User: What is the target, and where is the site?

Reply: It is a Pseudomonas cation transporter, possibly just one domain of it. The site spans several strands and their neighboring loops.

User: Here are the sequences, each numbered sequentially, without an antibody numbering scheme.

Target: MNIQDLTKHVKDQAVRELDLISMEGGSYVLHAKLDGKSVPVEDSSGKTLHVASVEEARKVLSSVSDVKLFMTQAVAHDEMVGLDDVRAQSSRHEIPLRSSL

Starting nanobody: QVKLQESGGGLVQPGESLTLSCAVSVRIDDSDMLGWYRQAPGKQREMVASIDYHGGAYYLDSVKGRFTVSRDNTKNTVKLQMNSLKPEDTAIYYCNALLFSEDNVSYYWGQGTQVTVSS

Folding the sequences together gives this model.
């Protein structure tokens, strides 16, 4: 969904949570929780939006309100390590939608 | 269990082309991302290209216009077409999958394939 669709879904209360997904290499992608699925937020060209920082994400979300924003780190699965998946869960914690200044 | 297997690496001369391929052992969802990372000796691993389910591609600035990422959702494969190769492209190239479930986000990595561009 693009930012316009996201704004509409937040206003309709269909989207209540956003995830800022931290990727290796120091960039992020933004996902919305919609109907039990994690749906990517897209740029104006219809591609998955990539941002370089939390503040860039907040700027992109400047028209969006009444939604929770989470920082989410993916769990790495490396079969060469040989570890069991029992503790293989992503970390997820809420961050303020707006800068605290 | 998710497995990624790369192929197509090798030794080439500057200006030549290579195509990397990666097979993914599970069906890829419409929220999932596939891509390619690389790591040169003594450097951190960096994203080269990523592609979403609908074919939206993102590229490292230094490879834009030379590299093309594509995916075949029916074959669960992702490819990296590397044109106009330069010595600085020498690295181990890793296939990557970022998979989303209802309550988890997971990275999966291949074992890597060596690309060497001789001077």
């Amino acid at each position: 969904m693009n930012i316009q669709d996201l704004t509409k879904h937040v206003k309709d209360q269909a989207v209540r949570e956003l995830d800022l997904i931290s990727m290796e290499g120091g960039s992020y992608v933004l996902h919305a929780k919609l109907d039990g699925k994690s749906v990517p937020v897209e740029d104006s060209s219809g591609k998955t939006l990539h941002v370089a920082s939390v503040e860039e994400a907040r700027k992109v979300l400047s028209s969006v309100s009444d939604v929770k924003l989470f920082m989410t780190q993916a769990v790495a699965h490396d079969e060469m390590v040989g570890l069991d998946d029992v503790r293989a869960q992503s970390s997820r914690h809420e961050i303020p939608l707006r800068s605290s200044l | 269990q998710v497995k990624l297997q790369e192929s197509g690496g090798g030794l080439v001369q500057p200006g030549e082309s290579l195509t990397l391929s990666c097979a993914v052992s599970v069906r890829i969802d419409d929220s999932d991302m596939l891509g390619w990372y690389r790591q040169a000796p003594g450097k951190q691993r960096e994203m080269v290209a990523s592609i979403d389910y609908h074919g939206g591609a993102y590229y490292l600035d230094s490879v834009k216009g030379r590299f093309t990422v594509s995916r075949d959702n029916t074959k669960n494969t992702v490819k990296l077409q590397m044109n106009s190769l330069k010595p600085e492209d020498t690295a181990i190239y890793y296939c990557n999958a970022l998979l989303f479930s209802e309550d988890n986000v997971s990275y999966y990595w291949g074992q890597g394939t060596q690309v060497t561009v001789s001077s």

How should I read the outcomes?

Reply: All structures and binding effects here are computed, not measured. Each trial modifies the nanobody and is compared with the baseline, the best design so far.

User: The first trial is G56->S + N104->R. In CDR2, G56 grazes target K47; in CDR3, N104 lies against target Q89 and hydrogen-bonds to target A88 and S90.

Reply: Predicted binding is sharply reduced, and no reliable pose emerges. Arginine may be too long for asparagine's polar niche, though losing glycine's flexibility could also matter.

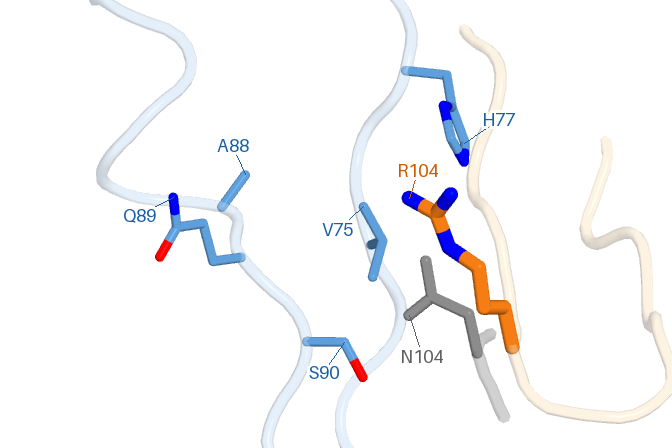
N104->R near target A88, Q89 and S90, with the old side chain gray, the new one orange and target residues blue. Here and below, any dashes link polar atoms that lie close in one sampled model; some don't hold up in repeat predictions, and the text doesn't count them.

User: What about D52->T + Y58->K in CDR2? D52 hydrogen-bonds to target T48, and Y58 rests on target H50.

Reply: The predicted effect is strongly negative, leaving the placement uncertain. Threonine may not reproduce aspartate's hydrogen bonds, and lysine offers the histidine no aromatic face.

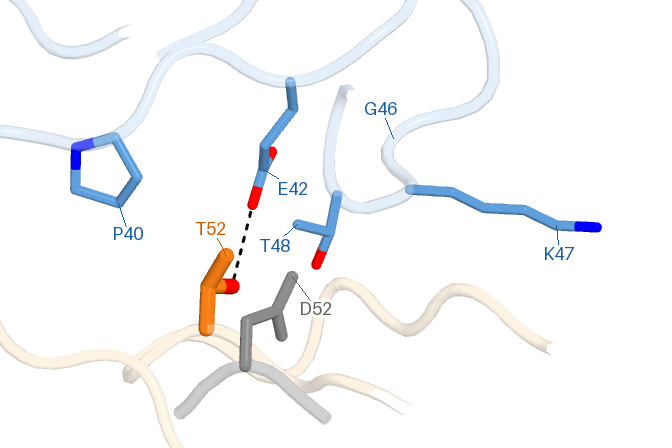
D52->T near target K47 and T48.

User: And S31->Y + Y58->F? S31, in CDR1, lightly brushes target H31, S38 and P40, while Y58 meets target H50.

Reply: Predicted binding is improved, and this becomes the baseline. Y31 lies across target K37, V39 and P40, and F58 retains the histidine contact. Binder Y53 also gains contacts with target P40 and E42, though binder F100 leaves target S38. The larger ring at 31 plausibly covers surface that serine cannot, but neither substitution is tested alone.

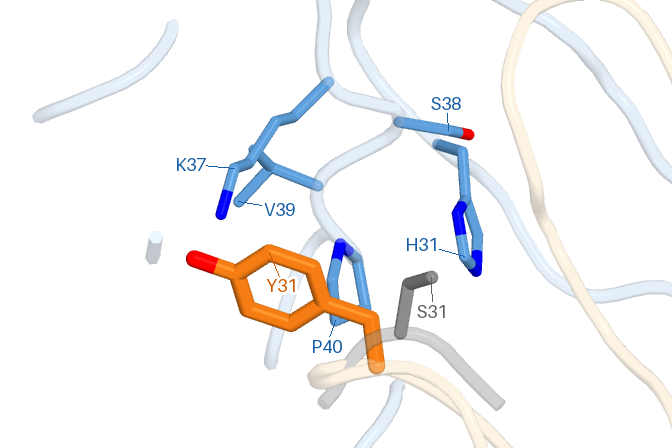
S31->Y beside target K37, V39 and P40.

User: Next is Y31->Q + S106->M. Y31 covers target K37, V39 and P40; S106, in CDR3, hydrogen-bonds to target H77.

Reply: This is predicted to weaken binding. Q31 bonds to the backbone of target S38, and M106 touches target H77 and A88. These contacts apparently fail to replace the ring, especially as binder Y53 and E102 lose hydrogen bonds to target E42 and K33.

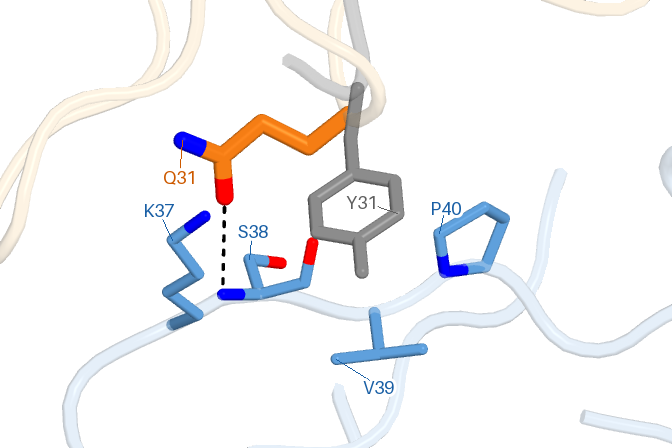
Y31->Q near target K37 through P40.

User: How does D30->W + Y31->M fare in CDR1? D30 now only skims target K37, beside the patch under Y31.

Reply: It is predicted to be highly deleterious, with no dependable pose. The pair removes a negative charge near a lysine and swaps a flat ring for a flexible chain; either could be responsible.

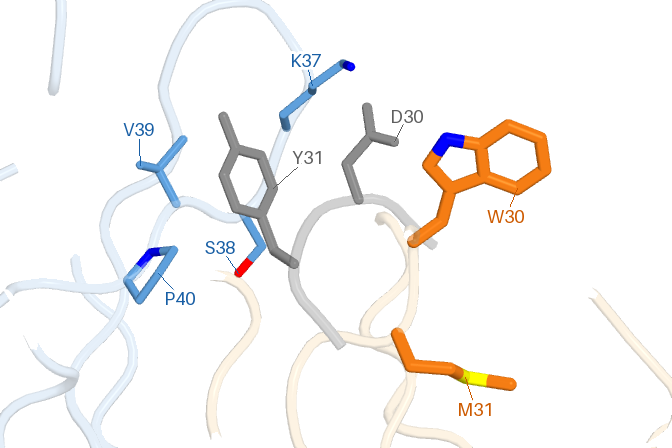
D30->W + Y31->M overlaid on the baseline pose, near target K37 through P40.

User: Consider F58->N + L98->Q. F58 contacts target H50, and L98, in CDR3, contacts target M23.

Reply: The complex cannot be modelled with confidence, and predicted binding is greatly reduced. Polar amides probably substitute poorly for nonpolar surfaces facing a histidine ring and a methionine.

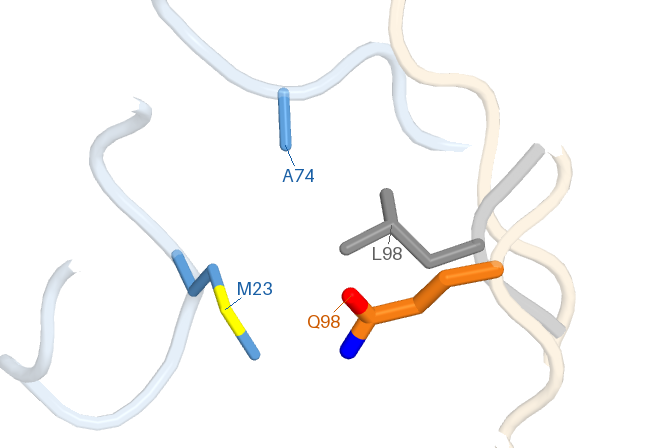
L98->Q near target M23 and A74.

User: What happens with N104->S + Y108->W in CDR3? N104 hydrogen-bonds to target S90, and Y108 leans on target H77.

Reply: The predicted effect is negative. W108 keeps its contact, but S104 hardly reaches target S90, and binder S106 loses its bond to target H77. Serine may simply be too short at 104.

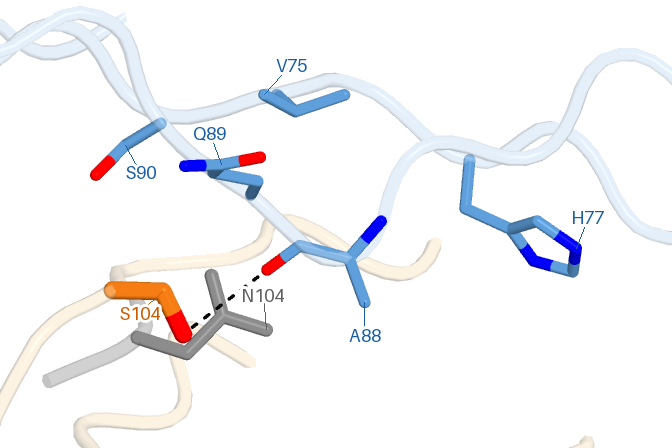
N104->S near target Q89 and S90.

User: And H54->K + N104->P? H54, in CDR2, sits at the fringe of target E42 and G46, while N104 bonds to target S90.

Reply: Predicted binding is reduced. K54 forms a salt bridge with target E42, P104 touches target V75 and S90, and binder F100 gains target V29. However, proline cannot donate a hydrogen bond and may distort CDR3, where E102 loses its backbone bond to target K33.

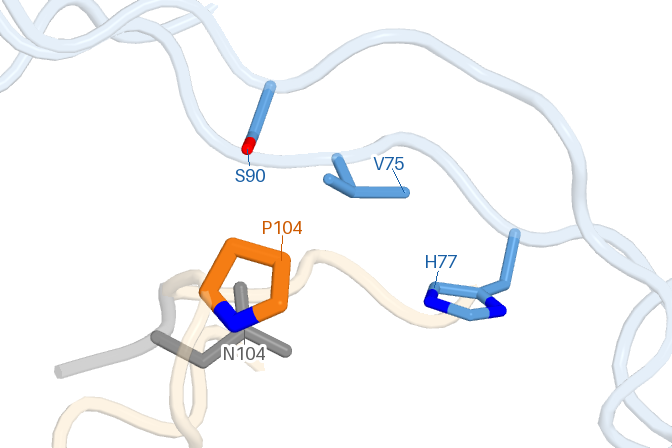
N104->P near target V75 and S90.

User: Then there is Y31->T + Y108->H, replacing the rings against target K37, V39 and P40 and against target H77.

Reply: The pair is predicted to weaken binding severely, and the pose is unresolved. Both replacements are smaller, so lost surface coverage is a plausible cause.

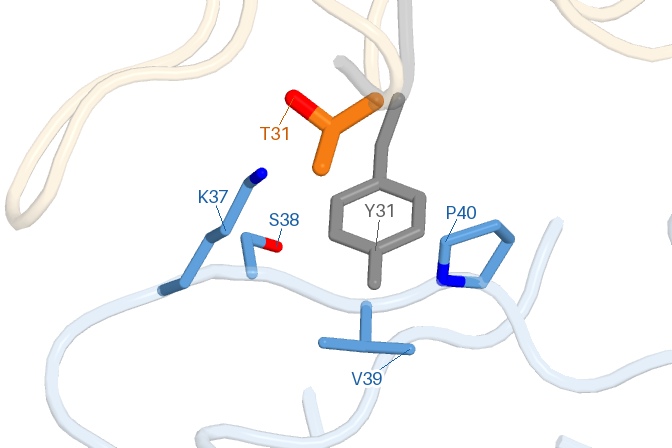
Y31->T near target K37 through P40.

User: What of Y31->W + F100->I? Y31 occupies that same patch, and F100, in CDR3, presses against target I21 and H31.

Reply: The predicted effect is heavily negative. I100 retains both partners, and binder F58 gains target K47 and T48, but W31 finds no stable contact and binder Y53 loses its bond to target E42. Position 31 seems to need a particular shape, beyond mere bulk.

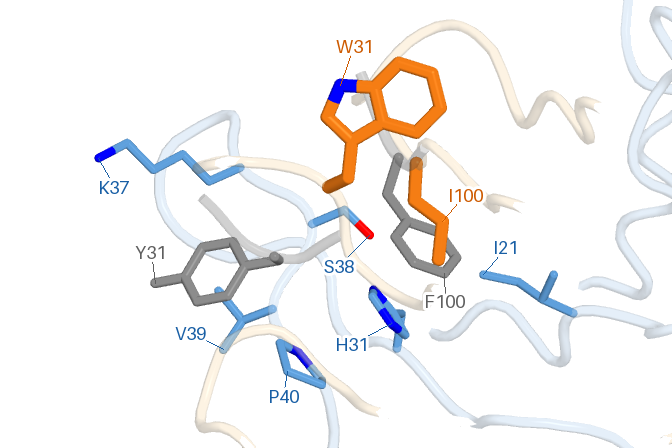
Y31->W + F100->I near target I21, H31 and K37 through P40.

User: How about Y53->H + S106->E? Y53, in CDR2, touches target P40 and bonds to target E42; S106 bonds to target H77.

Reply: This is predicted to be neutral, so the baseline stays. H53 keeps the proline contact without the glutamate bond, while E106 both bonds to and lies against target H77. Either both substitutions are tolerated or their effects offset each other.

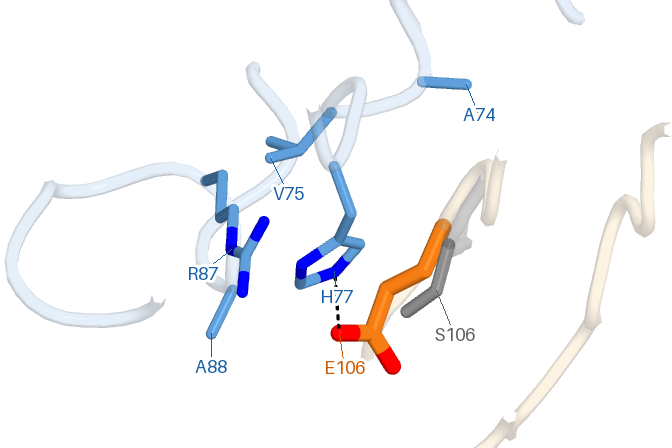
S106->E near target H77.

User: Next comes D52->N + N104->V. The original residues hydrogen-bond to target T48 and S90, respectively.

Reply: Predicted binding is drastically reduced, without a trustworthy pose. Valine's side chain cannot hydrogen-bond, and asparagine keeps aspartate's shape but drops its charge. Either change might undo a polar anchor.

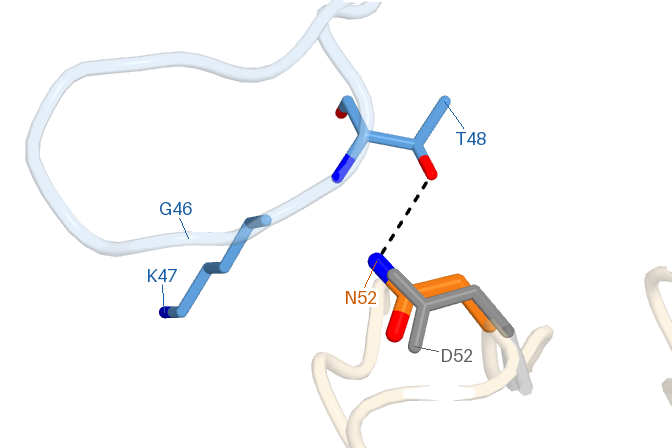
D52->N near target G46, K47 and T48.

User: And Y31->F + L98->H? Y31 covers target K37, V39 and P40, and L98 adjoins target M23.

Reply: The predicted effect is very negative, and no clear binding position appears. Since phenylalanine preserves the ring, a polar histidine beside the methionine is a likely culprit, though the missing hydroxyl at 31 cannot be excluded.

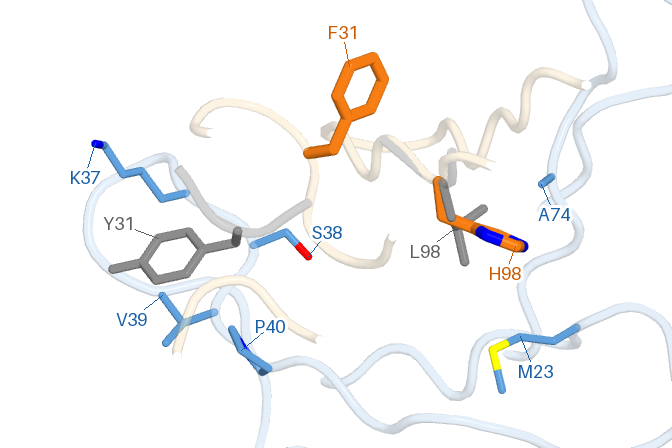
Y31->F + L98->H overlaid on the baseline pose, near target M23 and K37 through P40.

User: What does Y53->L + L98->P do? Y53 engages target P40 and E42, and L98 engages target M23.

Reply: It is predicted to be severely deleterious, with the binder's placement in doubt. Proline may disrupt the backbone at the base of CDR3, while leucine gives up the ring and hydroxyl at 53.

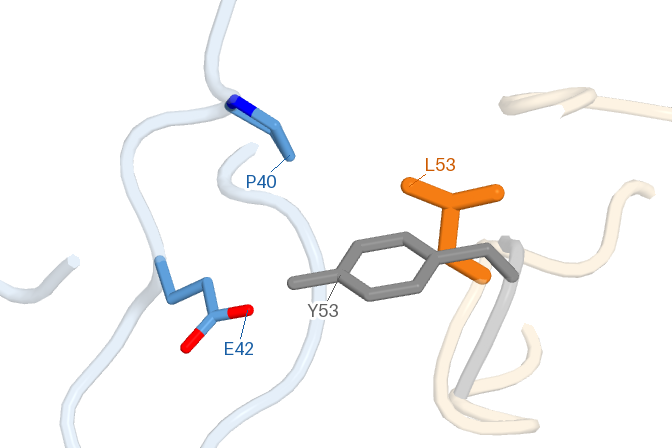
Y53->L overlaid on the baseline pose, near target P40 and E42.

User: Take L98->Y + Y107->F. L98 touches target M23. Y107, in CDR3, touches target M23 and A74, bonds to target E24's backbone, and pairs backbones with target V75 and H77.

Reply: This is predicted to strengthen binding and becomes the baseline. Y98 takes over the old role of Y107, contacting target M23 and A74 and bonding to target E24's backbone. F107 shifts toward target E24 and A76 while keeping the backbone pairing. Elsewhere, binder S50 gains a bond to target H50, and binder V105 leaves target T72. The substitutions may cooperate, with one ring making room for the other.

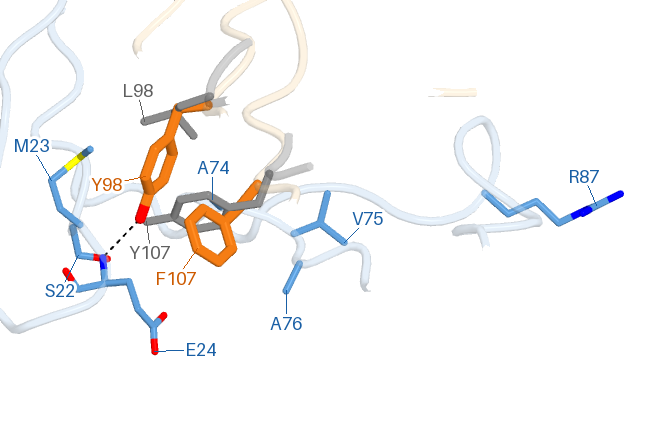
L98->Y + Y107->F near target M23, E24, A74 and A76.

User: What about F58->Y + F107->A? F58 meets target H50; F107 lies against target E24 and A76, its backbone paired with target V75 and H77.

Reply: The predicted effect is positive, and both substitutions carry forward. Y58, the starting residue again, keeps the histidine contact. A107 loses the side-chain contacts but preserves the backbone bonds. With Y98 in place, a ring at 107 appears dispensable, although the contacts do not explain the gain.

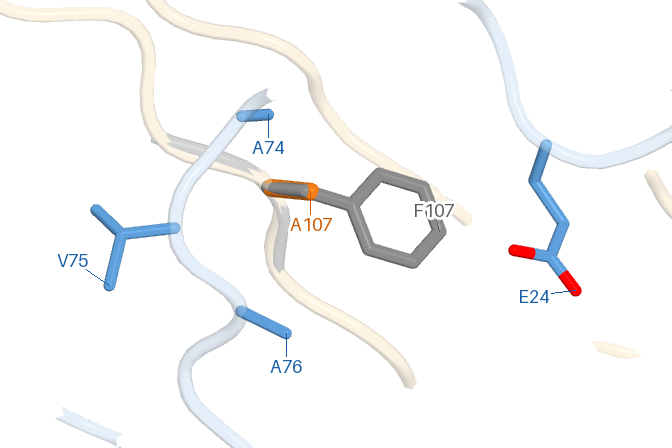
F107->A near target E24, V75 and A76.

User: And V105->S + Y108->H? V105, in CDR3, nestles against target I21 and A74, with backbone bonds to target V75 and S90. Y108 contacts target H77.

Reply: Predicted binding is markedly reduced. H108 keeps its partner, but S105 loses target I21 and S90. Binder F100 picks up target M23, while binder Y31 loses its whole patch. Serine probably suits this nonpolar spot poorly, and the disturbance may spread across the interface.

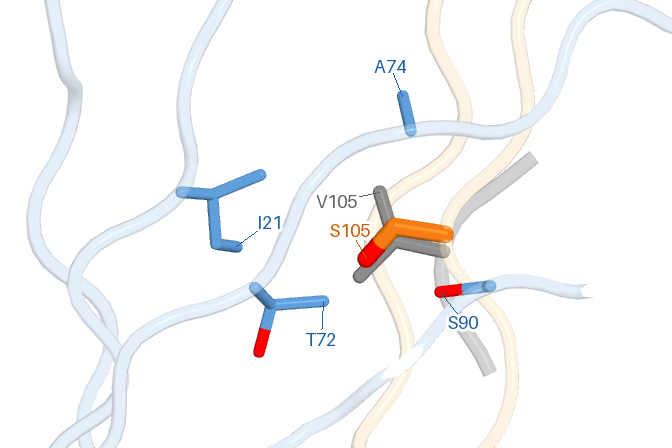
V105->S near target I21, A74 and S90.

User: How does Y53->F + Y108->W compare? Y53 touches target P40 and bonds to target E42, and Y108 rests against target H77.

Reply: Predicted binding is essentially unchanged, and the baseline stands. W108 maintains its contact, F53 has no lasting one, and binder H54 and S106 lose bonds to target G46 and H77. Those interactions may contribute little.

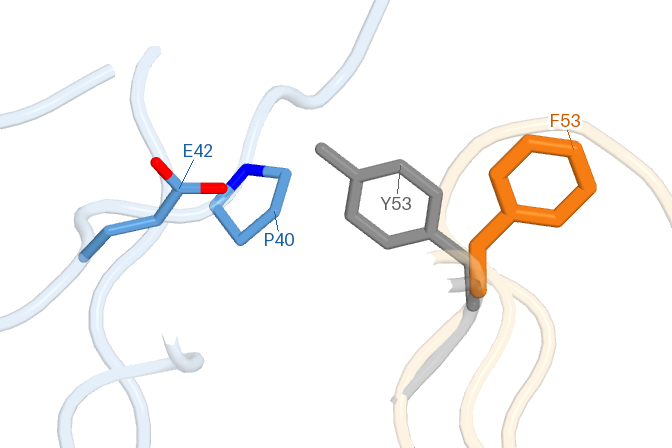
Y53->F near target P40 and E42.

User: What about F100->V + V105->L? F100 touches target I21 and H31; V105 touches target I21 and A74 and bonds to target V75 and S90.

Reply: The pair is predicted to be deleterious. V100 trades its partners for target S38, and L105 loses target A74 and S90. Binder M33 moves from target H50 to V29, binder S50 loses its bond to target H50, and binder Y31 leaves target K37. Both replacements remain hydrophobic, so shape probably matters too.

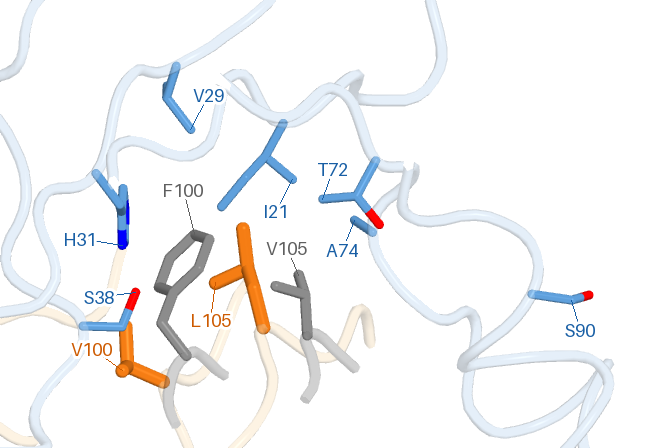
F100->V + V105->L near target I21, H31, S38 and A74.

User: Which design is best overall?

Reply: It is the baseline carrying S31->Y + L98->Y + Y107->A, with position 58 back at tyrosine. Predicted binding is greatly improved over the start, and the modelled interface is confident.

Final nanobody: QVKLQESGGGLVQPGESLTLSCAVSVRIDDYDMLGWYRQAPGKQREMVASIDYHGGAYYLDSVKGRFTVSRDNTKNTVKLQMNSLKPEDTAIYYCNAYLFSEDNVSAYWGQGTQVTVSS

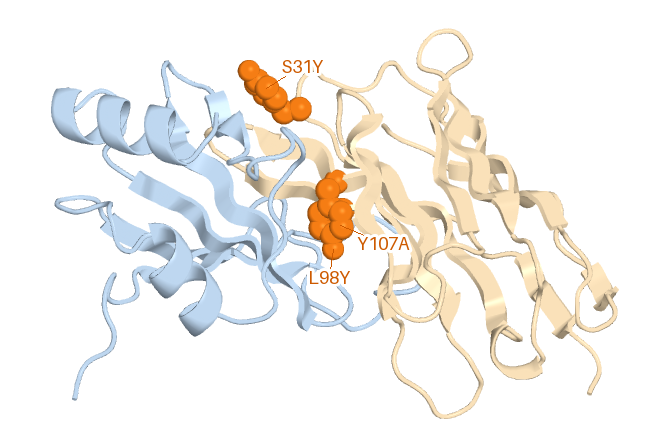
The final complex, with the target pale blue, the binder pale orange and side chains differing from the start as orange spheres.

User: So what does this target want from a binder?

Reply: The predictions favor tyrosine at binder 31, over target K37, V39 and P40, and at binder 98, by target M23, E24 and A74. They favor F100 and V105 around target I21, N104 bonding to target S90, D52 bonding to target T48, and an aromatic ring at 58 against target H50. Position 107 pairs its backbone with target V75 and H77, and alanine suffices there alongside Y98. The untested framework residues Y37, R45 and W109 surround target E24, with R45 forming a salt bridge.

Binder positions 53 and 106 allow some variation, and 108 can accept tryptophan. The predictions argue against replacing Y31, D52, F100, N104 or V105, against glutamine, histidine or proline at 98, against lysine or asparagine at 58, and against histidine at 108. Because every trial pairs substitutions, each single-position preference remains an inference.